# Design review: an antibody Fv against an archaeal SUI1 homolog

## The starting design and how it sits

The target is the protein translation factor SUI1 homolog from Archaea.

Target sequence: MPEICPKCGLPKEICACDILDKEEVRKIKVYATKKRFRKLVTIIEGLDGERLEQTAKELKQKLACGGTVKDGVIILQGNHTQKMKAMLKAQNYPEESITVIYGLN

Starting Fv: VH: EVQLVQSGAEVKKPGSSVKVSCKASGGGLIFFLVSWVRQAPGQGLEWMGGILSFWDMANYAQKFQGRVTITADESTSTAYMELSSLRSEDTAVYYCARRGVTINKLGKDSWGQGTLVTVSS VL: NFMLTQPHSVSESPGKTVTISCTRSSGKIENRKVYWYQQRPGSAPTTVIYRNNKRPSGVPDRFSGSIDSSSNSASLTISGLKTEDEADYYCQSWDDSLNQFVFGGGTKLTVL

Computed backbone of the complex, before any changes:
């Protein structure tokens, strides 16, 4: 059960309160969460539509996991947060644009 | 731009239930908080509850706990609100609203057109 | 639990600036995110401010939101008032003790 942010009422892993309050421009957010039926997934949000499908295909292949793209978001089966910054860097995403949240390892 | 389209007006008797639908055209619901908000004639806005369907997580205002059920169907991009044990004071316009919860959807809020539910004895 | 208290009505002339207050009765308003909604007569509400002071795309920059910790209140400020700004305005904030959103009572803005 995700912990709820007392400021905005969203699960803490999805809320942006700490990130937005720092006035930093961050494009890509990565976190693990339990979706309905308690399935553990890794969420990657903030990617451009042009690269989105290709990035998802490469991540699934290299991580040997299932996943899909919905509404501009990559959803991967399992918790891949520990590897994700390095994998996105290898696909030429700038490291400074990537925020990974590790709270649900 | 995404439109939320709600089901049509209903006239109900006290003690019955009503189920209002809210379909998102051109977009999904899974990365949005979908709320139900009502407004009695001449009155202000009142939050009834909301759902984060991707997380299977619904919250209800204490006033409506036990009478309201909020659900969503991702395959049809449709949310539902069911209010049971209707009374005359439940006569109101019922709105659905979605609020973006991911960083790319913040500020991408939409409201439905409203559904008038009249409860008459 | 808490209340969000708004003035019942405010009025001001076109071209001028109005501020609508939203005072939280208990708990610190600065520790919760505030939203503002506009409802024109006969219409559904629309969001004009989210997360204290941010504007959705399409909302003019003459709408601004702020938090005043000393009065435990949020404010919606509308500068350069236009006749189309005549509407009811509602604030909303999260109640972390009951896990629910709470609306203010609403403010009718008249532009004369």
């Amino acid at each position: 059960m995700p912990e709820i942010c007392p400021k905005c009422g969203l699960p803490k892993e999805i809320c942006a309160c700490d990130i937005l309050d720092k006035e930093e421009v961050r494009k890509i957010k990565v976190y693990a969460t339990k979706k309905r039926f308690r399935k553990l997934v890794t969420i990657i949000e903030g990617l451009d539509g042009e690269r989105l499908e290709q990035t998802a295909k490469e991540l699934k292949q290299k991580l040997a996991c299932g996943g899909t793209v919905k509404d501009g978001v990559i959803i991967l089966q399992g918790n891949h947060t520990q590897k994700m910054k390095a994998m996105l860097k290898a696909q030429n995403y700038p490291e400074e644009s990537i925020t990974v949240i590790y709270g649900l390892n | 731009e995404v439109q939320l389209v709600q089901s049509g007006a209903e006239v109900k008797k006290p003690g019955s239930s009503v189920k209002v639908s809210c379909k998102a055209s051109g977009g999904g619901l899974i990365f949005f908080l979908v709320s139900w908000v009502r407004q009695a004639p001449g009155q202000g806005l009142e939050w009834m509850g909301g759902i984060l369907s991707f997380w299977d997580m619904a919250n209800y205002a204490q006033k409506f706990q036990g009478r309201v059920t909020i659900t969503a169907d991702e395959s049809t991009s449709t949310a539902y609100m069911e209010l049971s044990s209707l009374r005359s004071e439940d006569t109101a316009v019922y709105y659905c609203a979605r609020r973006g919860v991911t960083i790319n959807k913040l500020g991408k809020d939409s409201w439905g057109q409203g559904t008038l539910v009249t409860v008459s004895s | 639990n808490f209340m969000l208290t708004q003035p019942h009505s405010v009025s001001e002339s076109p071209g001028k600036t109005v501020t609508i207050s939203c005072t939280r009765s208990s708990g610190k308003i600065e520790n919760r995110k505030v939203y503002w909604y506009q409802q024109r007569p006969g219409s559904a509400p629309t969001t004009v401010i989210y997360r204290n002071n941010k504007r959705p795309s399409g909302v003019p920059d003459r709408f601004s939101g702020s938090i005043d910790s000393s009065s435990n209140s949020a404010s919606l400020t509308i500068s350069g008032l236009k006749t189309e700004d005549e509407a009811d305005y509602y604030c909303q904030s999260w109640d972390d003790s009951l896990n629910q959103f709470v609306f203010g009572g609403g403010t009718k803005l008249t532009v004369l």

Binder residues are marked HC (heavy chain) or LC (light chain), and unmarked residues belong to the target. Numbering is sequential along each chain. Every structure and effect on binding here is a computational judgement of a predicted interface, not a measurement.

The heavy chain covers the target's strands and nearby loops. HC F31 and HC F54 meet at I75, HC W55 lies between I14 and T33, and CDR-H3 reaches L10, E45 and D71. The light chain holds the loop from P6 to G9 and the helical residues C17, L20 and D21.

Each variant is compared with its parent, the best design so far.

## The rim and the heavy chain's aromatic contacts

The first variant combines HC S53P with LC N99Q. The serine only grazes R36, and the asparagine has no lasting contact. Following these swaps, the target is predicted to be bound better than by the parent, and both are carried forward. The proline has no stable partner and the glutamine just reaches I4. Elsewhere, LC R32 gains a hydrogen bond to the P6 backbone, LC F101 meets C8, and HC N104 takes over the D71 backbone bond from HC K105. Proline may stiffen CDR-H2, but neither swap can be credited alone.

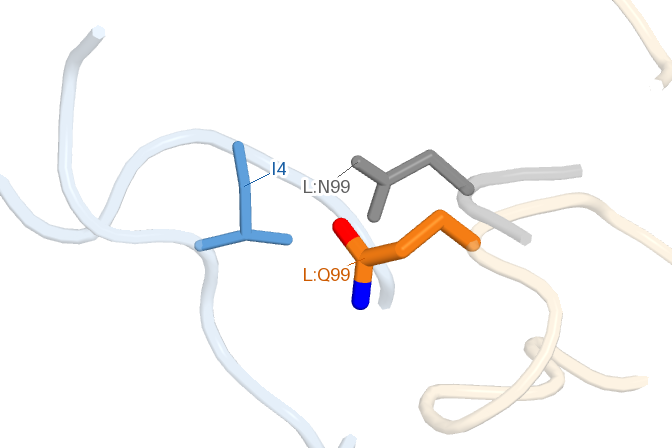
LC N99Q beside I4, with the old side chain gray, the new one orange and target residues blue. Only one of the repeated predictions is pictured each time, with dashes for its possible hydrogen bonds; the text goes by what most predictions agree on, which may be fewer bonds.

HC F31Y adds a hydroxyl to a ring that rests against K70, D71, V73 and I75. Carrying it, the binder is expected to attach far less firmly. The complex cannot be modelled reliably, but a plausible reason is that the hydroxyl finds neither room nor a partner beside V73 and I75.

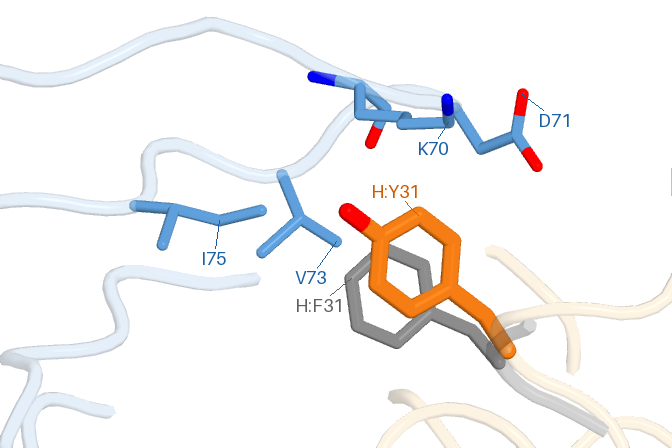
HC F31Y laid onto the parent's pose, with K70, D71, V73 and I75.

HC I30D replaces an isoleucine leaning on K70, while LC Q99R replaces the glutamine brushing I4. Together they give a predicted affinity that is improved, and this variant becomes the parent. The aspartate forms salt bridges with R36 and K70, the arginine settles against I4, and the HC P53 backbone bonds to R36. An acid suits that basic pair, though its share of the gain is not isolated.

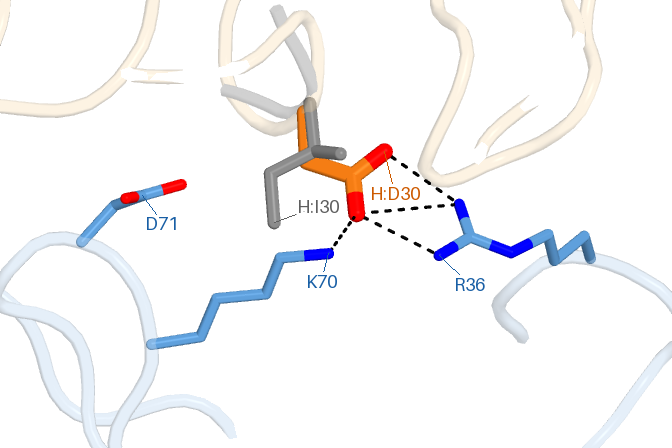
HC I30D with R36, K70 and D71.

HC W55T removes an indole that covers I14 and T33 and hydrogen-bonds to the latter. After this swap, the target is predicted to be bound far worse than by the parent. Threonine only skims I14 and the stretch from T33 to R36. It is probably too short to supply either the nonpolar cover or the bond.

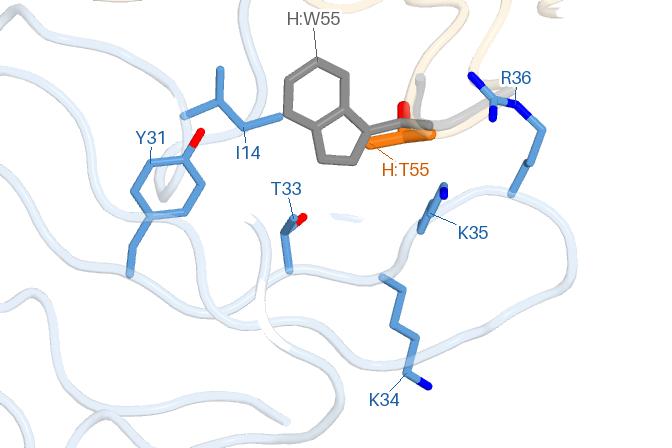
HC W55T with I14, T33, K34, K35 and R36.

## The P6 loop, the V73 patch and the E45 strand

LC R32Y and LC W94Y come as a pair. The arginine lightly touches P6 and K7, and the tryptophan lies across I4, P6, C8 and G9. With both tyrosines, the binder is expected to attach about as firmly, so the parent stays. LC Y94 keeps the same partners and LC Y32 rests on P6, while LC K33 loses C8. A smaller aromatic ring seems sufficient over this loop.

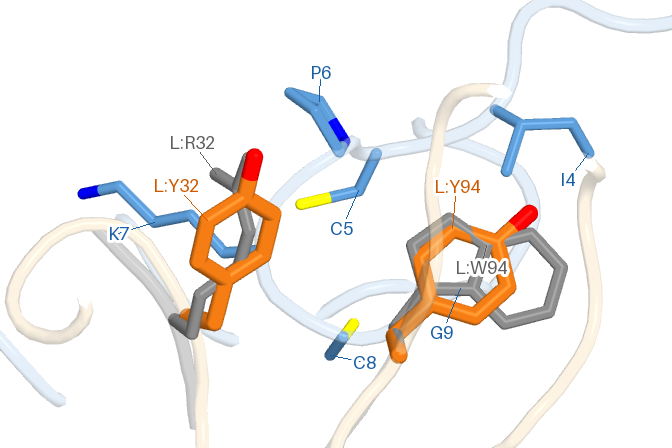
LC W94Y and LC R32Y along the target loop from I4 to G9.

The next variant joins HC F31R to LC R32Y, changing the ring against K70, D71, V73 and I75 and the arginine near P6 and K7. These swaps give a computed affinity that is severely compromised. No dependable pose emerges. Placing a charge beside nonpolar residues and the like-charged K70 is a likely cost.

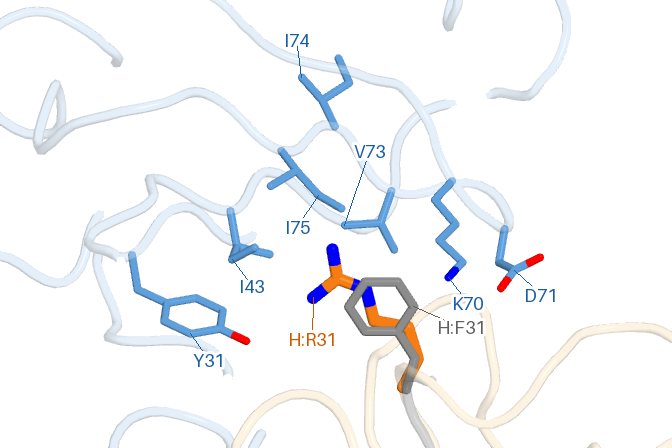
HC F31R laid onto the parent's pose, near I43, K70, D71, V73 and I75.

HC F31V shrinks the same ring, and HC I103P alters a residue whose backbone hydrogen-bonds to E45. Following both, the target is predicted to be bound far worse than by the parent. The binder's placement becomes uncertain. Valine offers less surface and proline lacks a backbone amide hydrogen, so either could contribute.

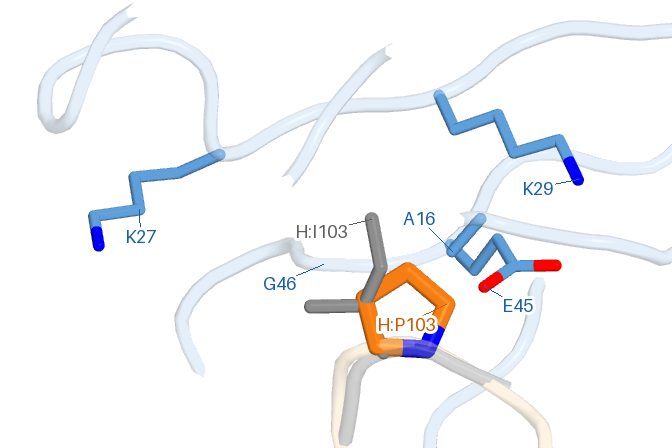
HC I103P laid onto the parent's pose, near K27, K29, E45 and G46.

HC L52Y enlarges a leucine seated on L10 and P11, while LC R32D reverses the charge at the edge of P6 and K7. Carrying both, the binder is expected to attach far less firmly. The tyrosine keeps the leucine's partners and adds a bond to the G9 backbone, the aspartate stays peripheral, and LC K33 loses C17. These contacts do not explain so large a drop.

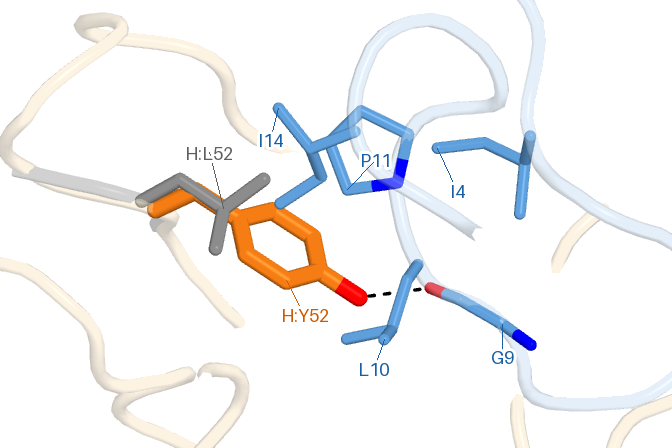
HC L52Y with I4, G9, L10, P11 and I14.

LC R32Y now comes alone, replacing the arginine that grazes P6 and K7. It gives a predicted affinity that is roughly conserved, and it is not adopted. The tyrosine lies against P6, apparently for no net benefit. This points to HC F31R as the source of the loss when those two swaps are paired.

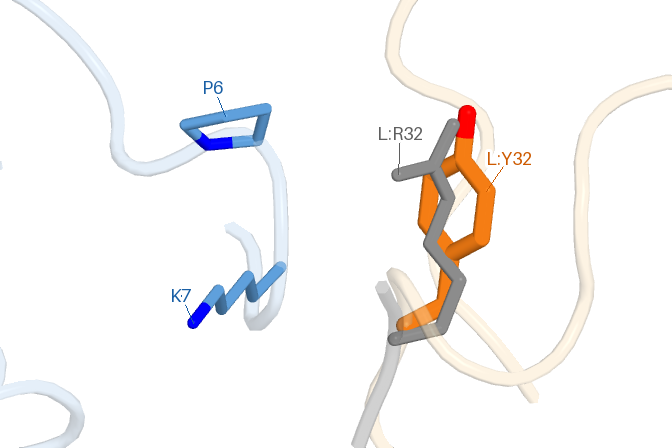
LC R32Y beside P6 and K7.

HC F31Y returns with LC K33H. The phenylalanine touches K70, D71, V73 and I75. The lysine contacts K7, C8 and C17 and forms a salt bridge with D21. After these swaps, the target is predicted to be bound far worse than by the parent. The tyrosine misses I75, and the histidine retains only the lysine's backbone bond to K7, probably for lack of reach and charge. Since HC F31Y is costly alone, the histidine's own effect is unclear.

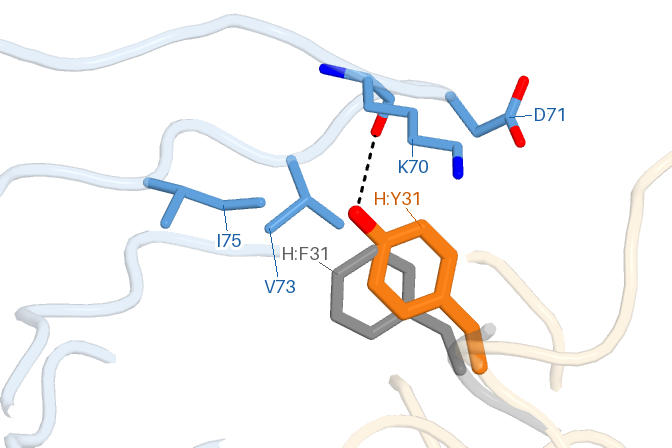
HC F31Y with K70, D71, V73 and I75.

## The K35 strand and the D71 loop

HC F54E puts an acid in place of a ring that lies on K35, I43 and I75, at a position bonded backbone to backbone with R36. With it, the binder is expected to attach far less firmly. Glutamate forms salt bridges with K35 and K70 but gives up I43, I75 and the backbone bond, and HC D30 loses its bridge to R36. Charge pairing seems a poor substitute for filling this nonpolar site.

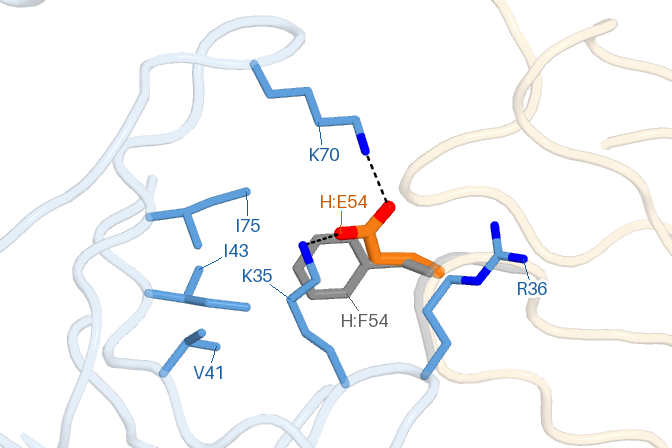
HC F54E with K35, R36, V41, I43, K70 and I75.

HC K105Q neutralizes a lysine resting against D71. Introduced into the binder, it gives a computed affinity that is improved, and it joins the parent. The glutamine hydrogen-bonds to the D71 backbone, while HC N104 shifts from there to the backbones of G46 and G72. LC R51 also gains a salt bridge with D21. The benefit probably comes from neighbouring amides tying CDR-H3 to both target loops.

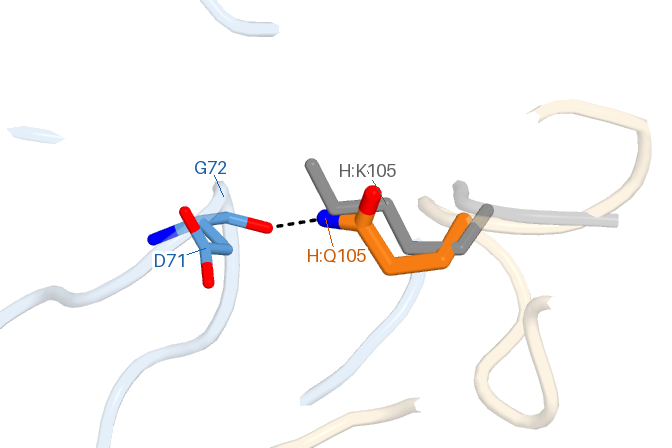
HC K105Q beside D71 and G72.

HC F54Y is paired with HC I103S. The phenylalanine covers K35, V41, I43 and I75, and the isoleucine lies along E45 and G46. Following these swaps, the target is predicted to be bound far worse than by the new parent. The serine adds hydrogen bonds to E45 and G46, but the tyrosine loses V41, I43 and the backbone bond to R36. Its hydroxyl may unseat the ring, although the two effects cannot be separated.

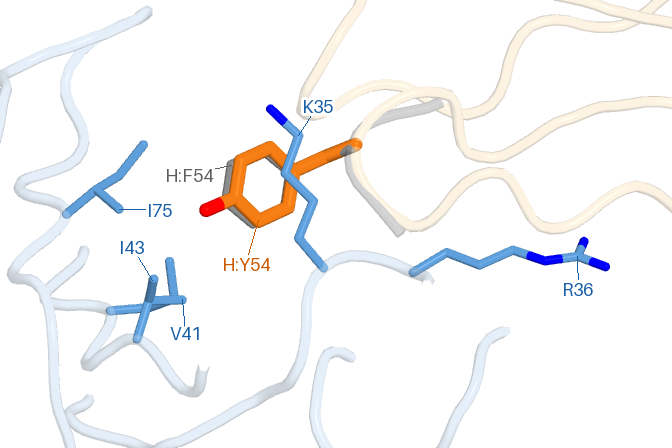
HC F54Y with K35, R36, V41, I43 and I75.

HC F31V alone trims the side chain touching K70, V73 and I75. Carrying it, the binder is expected to attach less firmly. Valine only brushes K70 and D71, and new D71 contacts from HC G28 and HC F32 do not appear to compensate. It is presumably too short to reach V73 and I75.

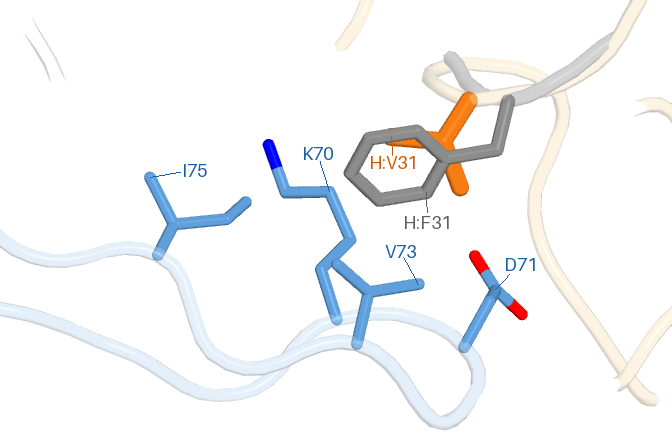
HC F31V with K70, D71, V73 and I75.

HC N104S shortens the asparagine bonded to the backbones of G46, L47 and G72, and LC R99N removes the arginine lying on I4. The pair gives a predicted affinity that is compromised. Serine makes none of those bonds, and LC N99 scarcely reaches I4. Lost reach at either site could account for the decline.

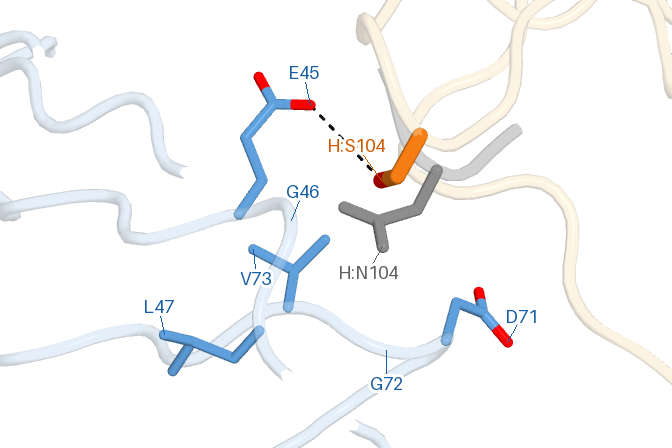
HC N104S with E45, G46, L47, D71, G72 and V73.

HC F31G removes the side chain against K70, V73 and I75, while LC R99M changes the residue on I4. After both swaps, the target is predicted to be bound far worse than by the parent. There is no trustworthy pose to inspect. An empty patch and a looser CDR-H1 would fit the valine result, but methionine is not tested alone.

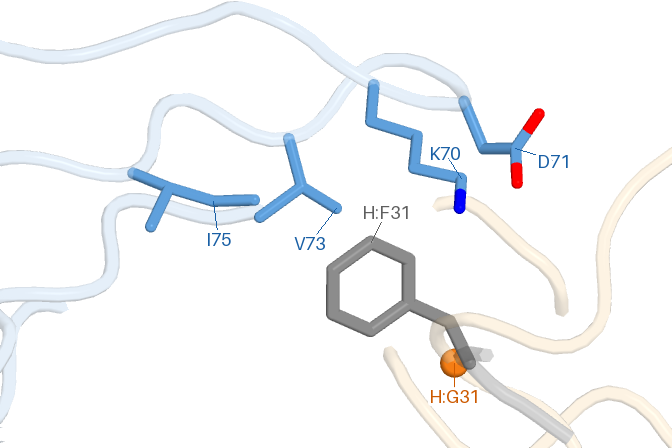
HC F31G laid onto the parent's pose, with K70, D71, V73 and I75.

HC Q105E turns the amide bonded to the D71 backbone into an acid of similar shape. With it, the binder is expected to attach far less firmly. Glutamate makes only glancing contact with D71 and G72. It cannot donate a hydrogen bond and is probably repelled by D71. Since glutamine also outranks lysine, the backbone bond seems to matter more than an opposite charge.

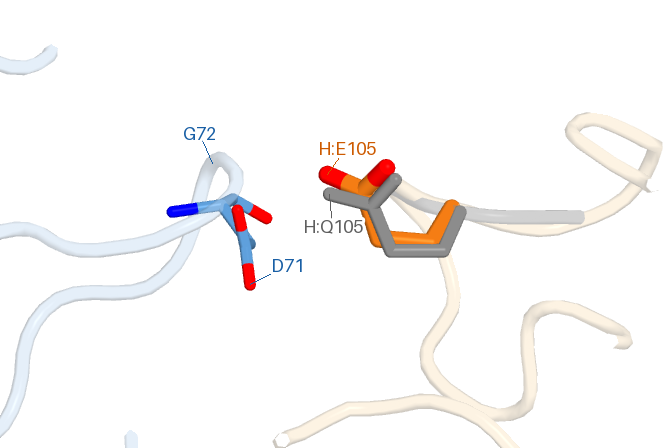
HC Q105E beside D71 and G72.

## The whole interface

The best design overall is the HC K105Q variant, which also carries HC I30D, HC S53P and LC N99R relative to the start. It is predicted to bind far better than the starting Fv, and its interface is modelled with confidence.

Final Fv: VH: EVQLVQSGAEVKKPGSSVKVSCKASGGGLDFFLVSWVRQAPGQGLEWMGGILPFWDMANYAQKFQGRVTITADESTSTAYMELSSLRSEDTAVYYCARRGVTINQLGKDSWGQGTLVTVSS VL: NFMLTQPHSVSESPGKTVTISCTRSSGKIENRKVYWYQQRPGSAPTTVIYRNNKRPSGVPDRFSGSIDSSSNSASLTISGLKTEDEADYYCQSWDDSLRQFVFGGGTKLTVL

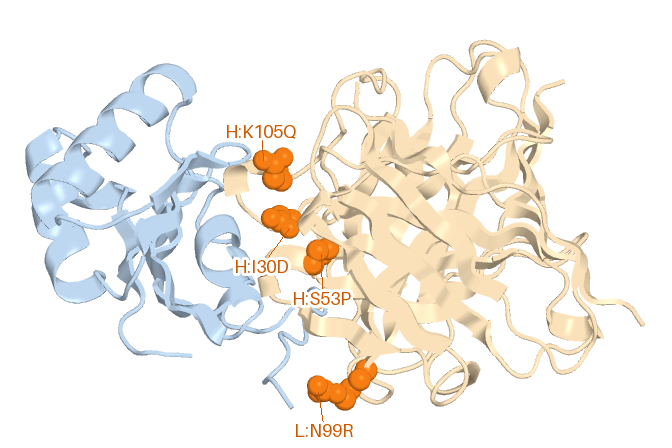
The final complex, with the target pale blue, the binder pale orange and side chains that differ from the start as orange spheres.

The predictions favor a nonpolar centre: phenylalanine at HC 31 against V73 and I75, phenylalanine at HC 54 over V41, I43 and I75, and tryptophan at HC 55 between I14 and T33. Beside it they favor neutral amides that reach the target's backbone, most clearly HC Q105 and probably HC N104.

Paired swaps give less direct support to an acid at HC 30 between R36 and K70, proline at HC 53 and arginine at LC 99, and to keeping HC L52, HC I103 and LC K33. Tyrosine is tolerated at LC 32 and LC 94 without a predicted gain.

The changes to avoid are shrinking the heavy chain's aromatic contacts, adding a hydroxyl or charge at HC 31 or HC 54, and placing an acid at HC 105. In these predictions, new polar contacts do not rescue a variant that loses its nonpolar fit.